Biochemist: The target is bacterial 6-carboxy-5,6,7,8-tetrahydropterin synthase: MAYRISKEFHFSASHRLDGLPQEHPCGRLHGHNYVVELELSAAADGLDGVGFVRDYGDLAPFRRWLDEEVDHRHLNDLLADRNPSAENLARWLYERWLPRFPELSSVRVSETAKTWAEYRP

The starting nanobody is: QVQLQESGGGLVQAGGSLRLSCATSTHISSLEQAAWFRQAPGKEREFVAVLYIPSGLTDYANSVKNRFTISRDNAKNTVYLQMNSLKPEDTAVYYCAANDEFTVRLTPETMDNWGQGTQVTVSS

Co-folded model of the target and the binder:
């Protein structure tokens, strides 16, 4: 792919990771201020008539969905069949949003200022 | 509100084909998703097929893959379900559904707009 664009989105949510020792901090209900980065890509001849991979404003459905369905919510309810680790959340978001944004090439999730998980199929 | 009206249902022999139509009250390009669901007697309404309008991508329930095709005609504001190789277990009321806001789940509870349904009966 010759071009890549990305946009960051922020939300706060709680989660719990099952299957850890009871004394493990992540095994208890807790919250994070998440950052999600959507990366969209195009081939060298894949820009639109204006010269975009995709207009950043066209990502608004993702922001609205986060605000309405994820922000200040509990991620275990969203990812009902697996622990909502940053890795699982990145893959889950990629798979659910690929049909809306076919240019999506990766999703990155951060729970802290210094750590990132990326799903790139 | 988007008004949806299905047509094209009827009685057909097993192995036959039928094409359902769903007329929409708005331009299809204003929708995020159009879908078909079905409900057999005594069963819950189940997902059949979805068309993701902005991308043109489609997806299908496993029970109908390779037999059913969802499509659209923007000029006619119509969504179609082409049903081939029909089986008696395809007998159901078929419903068109649509959203103007994208949803990550395709369930009866997440679809905002519904048609009244059209009966498809497949005889053996």
């Amino acid at each position: 792919m010759a071009y890549r664009i990305s946009k960051e989105f922020h939300f706060s949510a709680s989660h719990r990771l099952d299957g850890l020792p009871q004394e493990h901090p992540c095994g208890r209900l807790h919250g994070h201020n998440y950052v999600v980065e959507l990366e969209l890509s195009a081939a060298a001849d894949g820009l639109d008539g204006v010269g975009f991979v995709r207009d950043y404003g066209d990502l608004a459905p993702f922001r609205r969905w986060l605000d309405e369905e994820v922000d200040h919510r509990h991620l275990n309810d969203l990812l009902a069949d697996r622990n909502p680790s940053a890795e699982n959340l990145a893959r889950w978001l990629y798979e659910r949003w690929l049909p809306r944004f076919p240019e999506l090439s990766s999703v990155r999730v951060s729970e802290t200022a210094k750590t990132w998980a990326e799903y790139r199929p | 509100q988007v008004q949806l009206q299905e047509s094209g249902g009827g009685l057909v022999q097993a192995g036959g084909s039928l094409r359902l139509s769903c007329a929409t009250s708005t331009h299809i390009s204003s929708l995020e998703q159009a879908a078909w669901f079905r409900q057999a007697p005594g069963k819950e309404r189940e997902f059949v097929a979805v068309l993701y309008i902005p991308s043109g991508l489609t997806d299908y329930a496993n029970s109908v893959k390779n037999r059913f095709t969802i499509s659209r005609d923007n000029a006619k504001n119509t969504v179609y379900l082409q049903m081939n190789s029909l089986k008696p277990e395809d007998t159901a009321v078929y419903y068109c559904a649509a959203n103007d806001e994208f949803t990550v789940r395709l369930t009866p509870e997440t679809m905002d707009n519904w048609g009244q349904g059209t009966q498809v009966t497949v005889s053996s």

Structural biologist: Every structure and effect here comes from comparing computed predictions, not from measurement.

Biochemist: Numbering each chain sequentially, what does Arg105→Ile do in the binder's CDR3?

Structural biologist: Arg105 hydrogen-bonds to the backbone of target Leu78. Predicted affinity is essentially unchanged, so the starting design remains our reference. Isoleucine rests against target Trp92, perhaps offsetting the lost bond.

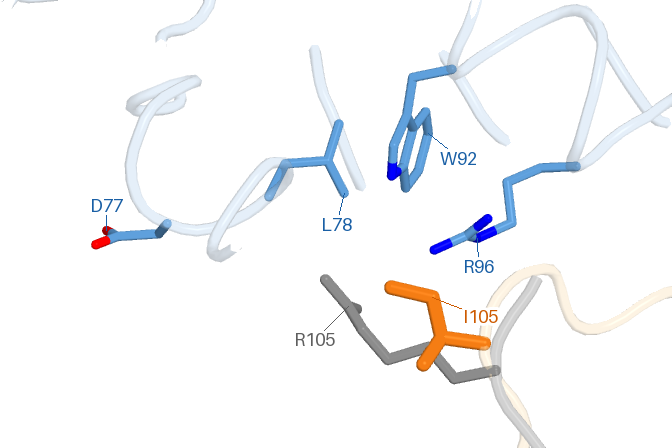
Arg105→Ile, with the old side chain gray, the new one orange, and target residues including Leu78 and Trp92 blue. Dashes in these pictures mark polar contacts in a single prediction; the discussion ignores those that don't recur across predictions.

Biochemist: And Glu32→Pro, in CDR1?

Structural biologist: Glu32 lies against target Arg100 and forms a salt bridge with it. The calculation strongly disfavors this change, giving no reliable binding pose. Proline removes the charge and restricts the backbone; either could matter.

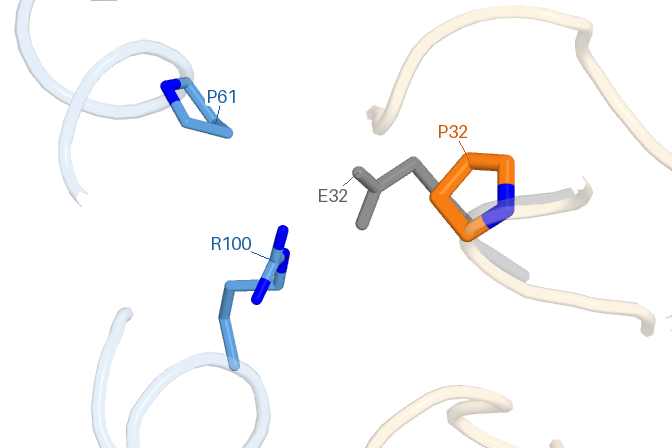
Glu32→Pro overlaid on the reference pose, near target Pro61 and Arg100.

Biochemist: What about Ser55→Leu with Phe102→Val?

Structural biologist: In CDR2, Ser55 hydrogen-bonds to the target's Pro99 backbone and touches its Pro102. In CDR3, Phe102 contacts target Trp97 and Arg100. Predicted affinity falls sharply, and the binder's placement becomes uncertain. Losing the hydroxyl, the aromatic ring or both may be responsible.

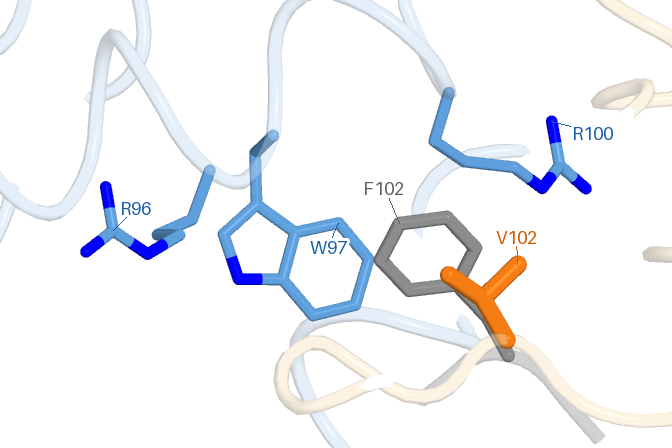
Phe102→Val overlaid on the reference pose, near target Trp97 and Arg100.

Biochemist: How about Tyr52→Asn and Ser55→Thr, both in CDR2?

Structural biologist: Both original residues engage target Pro99, in a helix. The modelled interface deteriorates badly, with no dependable pose. Asparagine lacks tyrosine's broad ring, while threonine keeps a hydroxyl but might crowd the site. Their effects cannot be separated.

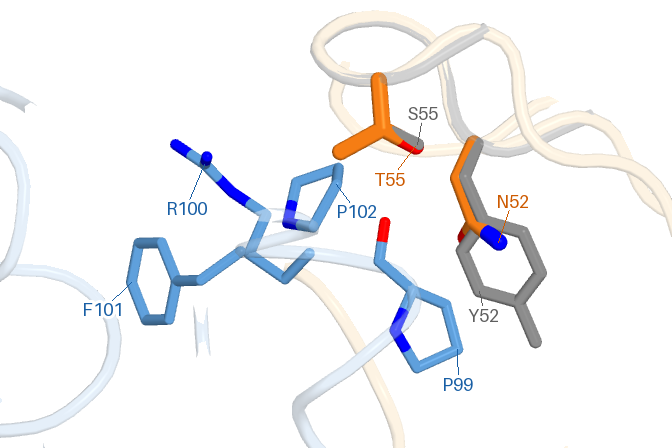
Tyr52→Asn and Ser55→Thr overlaid on the reference pose, near target Pro99 and Pro102.

Biochemist: And Glu32→Ile with Glu101→Asn?

Structural biologist: Glu32 pairs with target Arg100, and CDR3's Glu101 with target Arg64. The combination is predicted to impair binding severely. No convincing complex emerges, plausibly because neutral side chains cannot sustain those salt bridges.

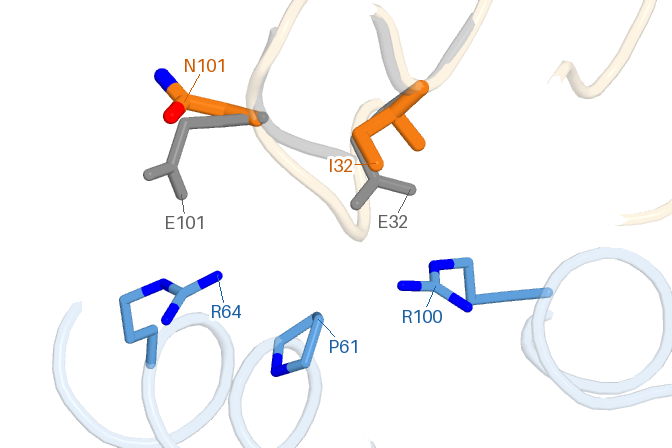
Glu32→Ile and Glu101→Asn overlaid on the reference pose, near target Arg64 and Arg100.

Biochemist: What happens with Pro54→Gln and Arg105→Asn?

Structural biologist: Pro54, in CDR2, touches target Arg100, while Arg105 bonds to target Leu78. Predicted affinity rises, making this the new reference. Gln54 still meets Arg100, and Asn105 only grazes target Arg96. These contacts don't explain the gain, and neither change can be credited alone.

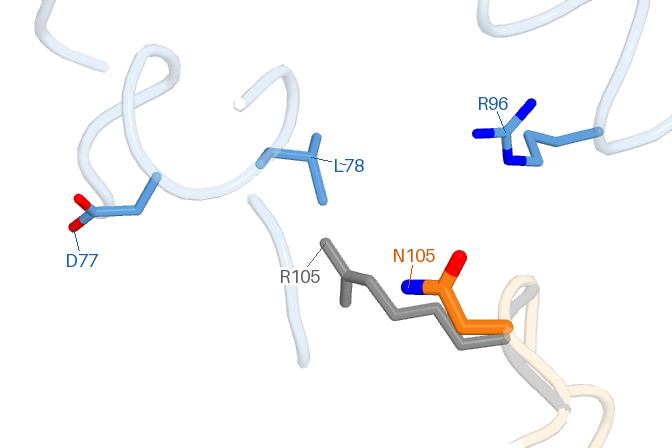
Arg105→Asn beside target Asp77, Leu78 and Arg96.

Biochemist: From there, what do Gln54→Gly and Phe102→Leu do?

Structural biologist: Both current residues lean on target Arg100, and Phe102 also meets target Trp97. This design is heavily disfavored by the calculation and cannot be placed reliably. Glycine has no side chain and leucine no flat ring, so packing around Arg100 may suffer.

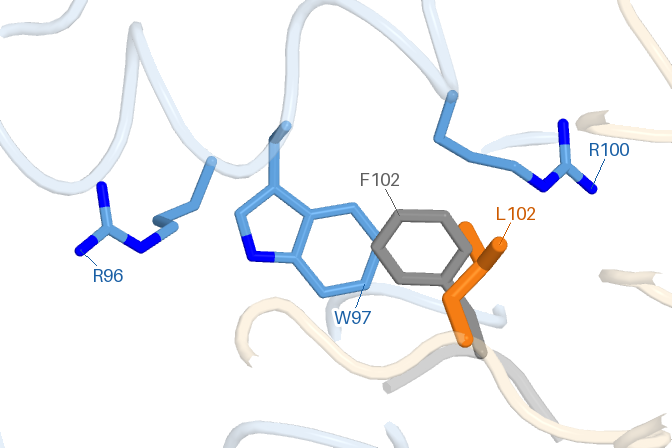
Phe102→Leu overlaid on the reference pose, near target Trp97 and Arg100.

Biochemist: And Ser55→Asp alone?

Structural biologist: Serine bonds to the target's Pro99 backbone, beside its Pro102. Predicted affinity falls steeply, leaving the pose unresolved. Serine probably donates a hydrogen bond to the backbone carbonyl, which charged aspartate cannot do.

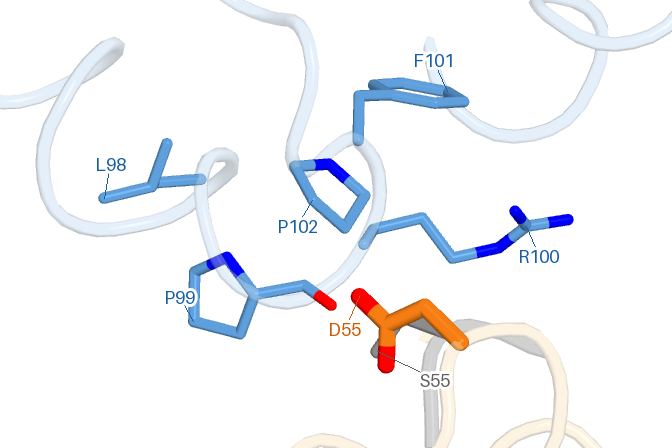
Ser55→Asp overlaid on the reference pose, near target Pro99 and Pro102.

Biochemist: What about Val104→Pro, in CDR3?

Structural biologist: In the reference, valine sits against the target's helical residues Trp65, Trp92, Arg96 and Trp97. The modelled interface improves, and this design becomes the reference. Proline keeps those contacts and adds a hydrogen bond from its backbone to Arg96. Its ring likely suits the tryptophans and may hold the loop in a favorable shape.

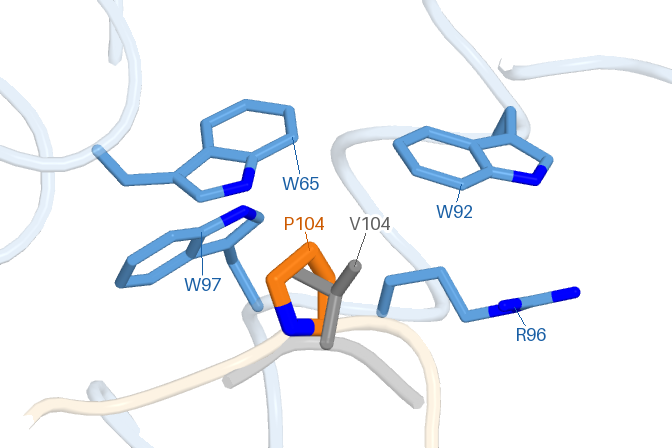
Val104→Pro among target Trp65, Trp92, Arg96 and Trp97.

Biochemist: Then Pro104→Gly with Asn105→Arg?

Structural biologist: Pro104 occupies that tryptophan patch, and Asn105 now touches target Trp92 and hydrogen-bonds to target Arg96. The pair is predicted to impair binding greatly, and no trustworthy pose results. Glycine may sacrifice packing and rigidity, while arginine could repel Arg96.

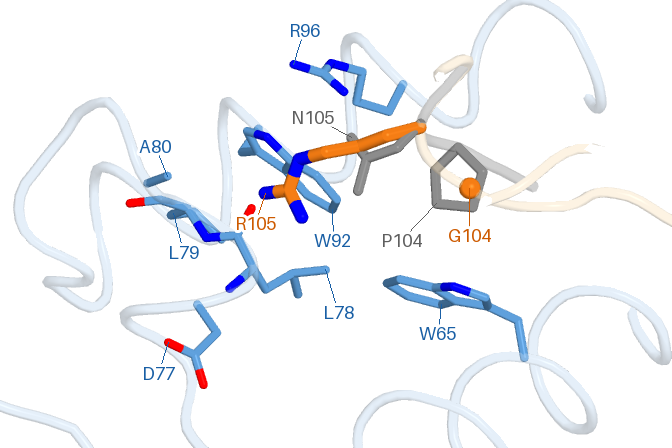
Pro104→Gly and Asn105→Arg overlaid on the reference pose, near target Trp65, Leu78, Trp92 and Arg96.

Biochemist: How does Leu57→Ile fare in CDR2?

Structural biologist: Leucine touches target Pro99. Predicted affinity holds roughly steady, so the reference keeps leucine. Isoleucine reaches both Pro99 and Pro102 on the target, but either hydrophobic side chain seems adequate.

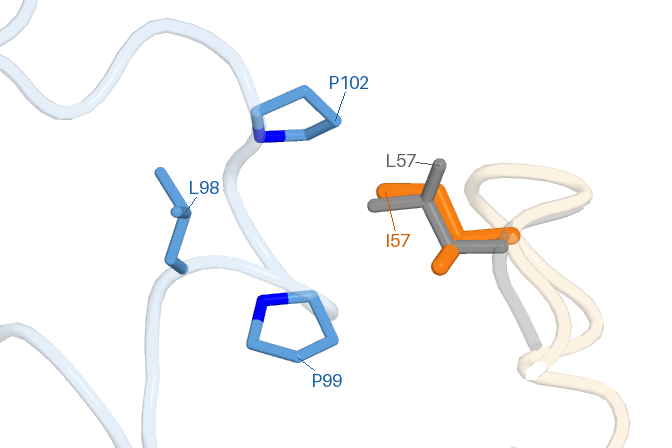
Leu57→Ile beside target Leu98, Pro99 and Pro102.

Biochemist: And Phe102→Trp with Pro104→Trp?

Structural biologist: Together, Phe102 and Pro104 cover the target's tryptophan patch and its Arg96 and Arg100. The modelled interface deteriorates severely, with no credible arrangement of the partners. One or both tryptophans may be too bulky to fit.

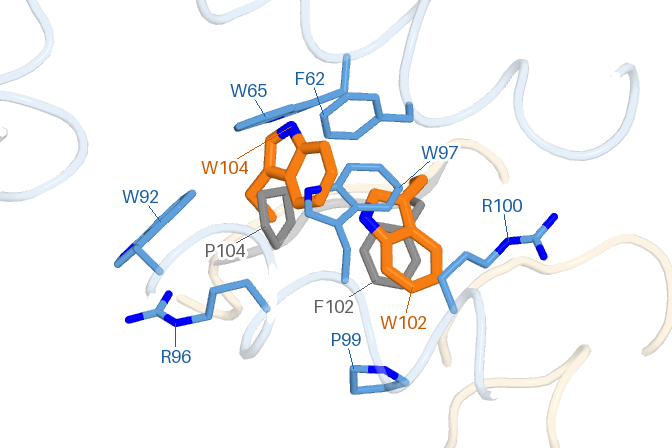
Phe102→Trp and Pro104→Trp overlaid on the reference pose, near target Trp65, Trp92, Trp97 and Arg100.

Biochemist: What of Ser55→Ile with Asn105→Phe?

Structural biologist: Ser55 hydrogen-bonds to target Pro99, and Asn105 to target Arg96. The calculation strongly disfavors the pair. The binder shifts elsewhere, with Ile55 on target Ser14 and His72, and Phe105 on target Pro25, His30 and His32. Neither new side chain can make the old hydrogen bonds, which may undermine the original pose.

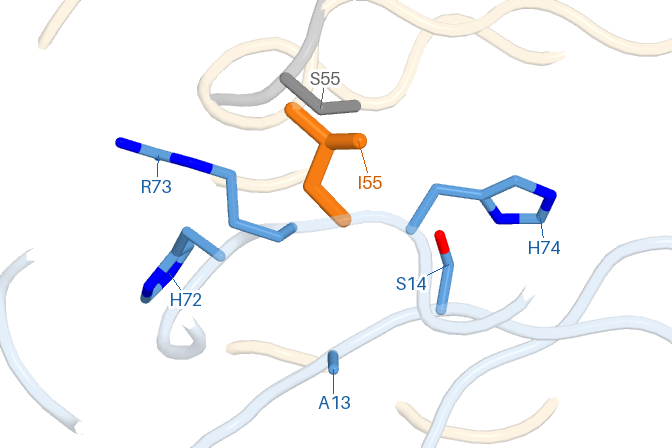
Ser55→Ile near target Ser14 and His72, with the reference binder overlaid on the new pose.

Biochemist: What does Tyr52→Arg do?

Structural biologist: Tyrosine rests on target Pro99. Predicted affinity drops a long way, and the binder has no well-defined position. Arginine gives up the aromatic face and may bring unwelcome positive charge near target Arg100.

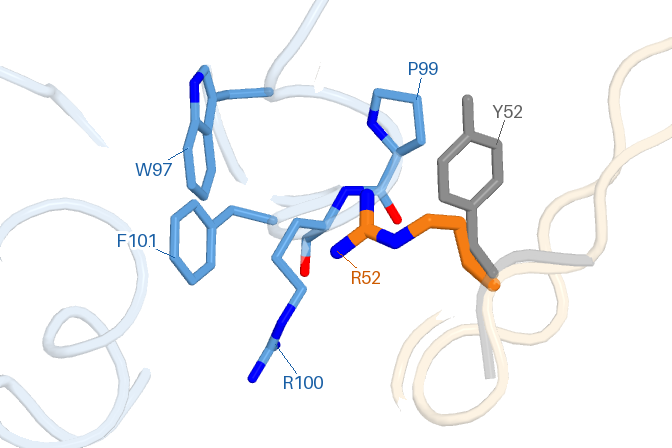
Tyr52→Arg overlaid on the reference pose, near target Pro99 and Arg100.

Biochemist: And Glu32→Trp?

Structural biologist: Glu32 supplies the salt bridge to target Arg100. This change is predicted to impair binding badly, with no reliable pose. Proline, isoleucine and tryptophan all remove the negative charge, suggesting a shared cause, though isoleucine comes with another change.

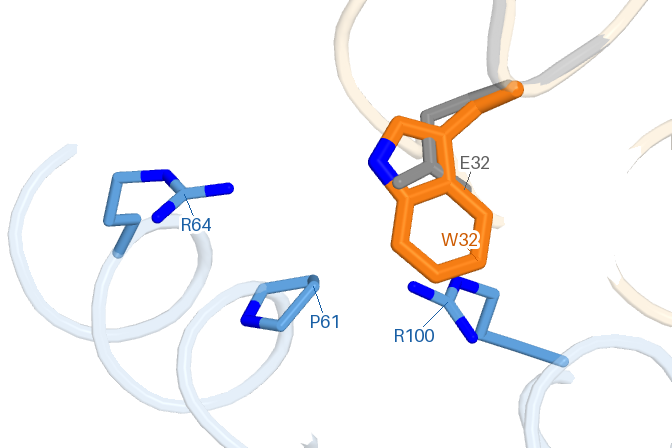
Glu32→Trp overlaid on the reference pose, near target Pro61, Arg64 and Arg100.

Biochemist: How about Tyr52→Phe?

Structural biologist: Tyrosine's partner is again target Pro99. The modelled interface deteriorates greatly. Phe52 still touches Pro99, as binder Phe102 now does, while binder Pro104 loses contact with target Trp92. The hydroxyl may help position the binder, but the contacts don't explain so large an effect.

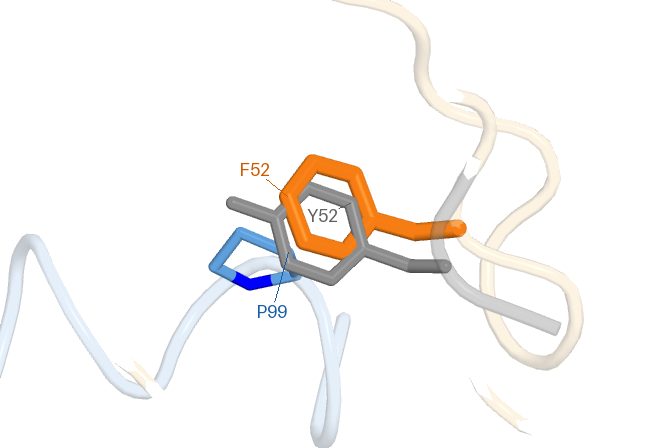
Tyr52→Phe beside target Pro99.

Biochemist: And Tyr52→His?

Structural biologist: This replaces the same ring against target Pro99. Predicted affinity falls, though less than with phenylalanine. Histidine keeps the contact, but binder Glu101 now lies near target Glu68, a possible repulsion. A polar ring may partly stand in for tyrosine.

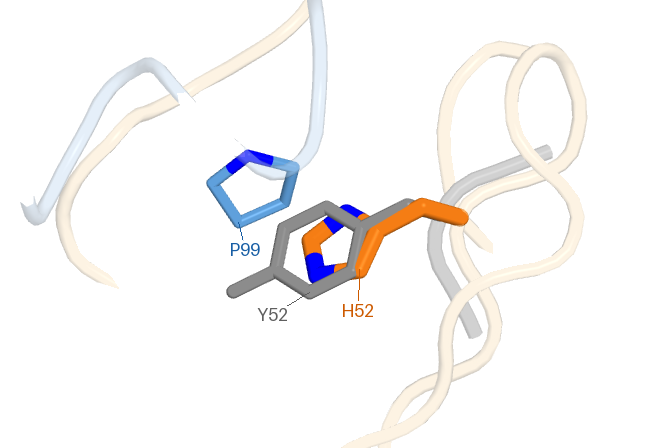
Tyr52→His beside target Pro99.

Biochemist: Which design comes out best overall?

Structural biologist: The one carrying Pro54→Gln, Val104→Pro and Arg105→Asn. Its interface is confidently modelled, and its predicted binding is far better than at the start: QVQLQESGGGLVQAGGSLRLSCATSTHISSLEQAAWFRQAPGKEREFVAVLYIQSGLTDYANSVKNRFTISRDNAKNTVYLQMNSLKPEDTAVYYCAANDEFTPNLTPETMDNWGQGTQVTVSS

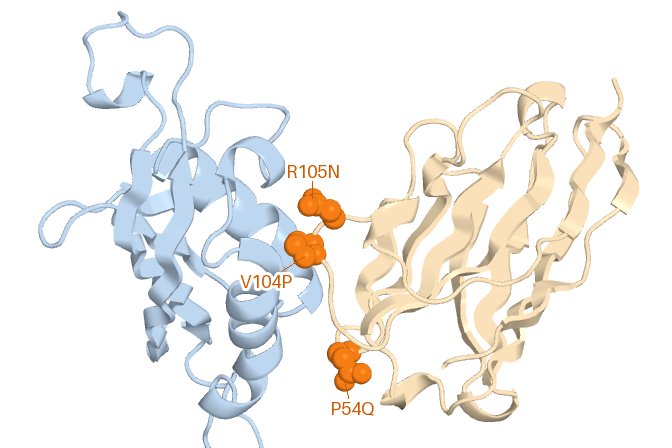
The final complex, with the target pale blue, the binder pale orange and the changed side chains as orange spheres.

Biochemist: So what does this target want from a binder?

Structural biologist: The predictions favor compact packing on its tryptophan patch, with acidic partners for nearby arginines. In CDR3, that means proline at 104 against target Trp65, Trp92, Arg96 and Trp97, and probably phenylalanine at 102 against target Trp97 and Arg100. Binder Glu32 and Glu101 pair with target Arg100 and Arg64, respectively. The evidence for positions 101 and 102 comes only from paired changes.

Around target Pro99, the predictions favor the binder's tyrosine at 52, a small hydrogen-bond donor, serine, at 55, and leucine or isoleucine at 57. Gln54 and Asn105 are favored as a pair. The calculations argue against removing the acidic charges, replacing Tyr52 even with phenylalanine, or enlarging Ser55, and, less certainly, against glycine or tryptophan at 104.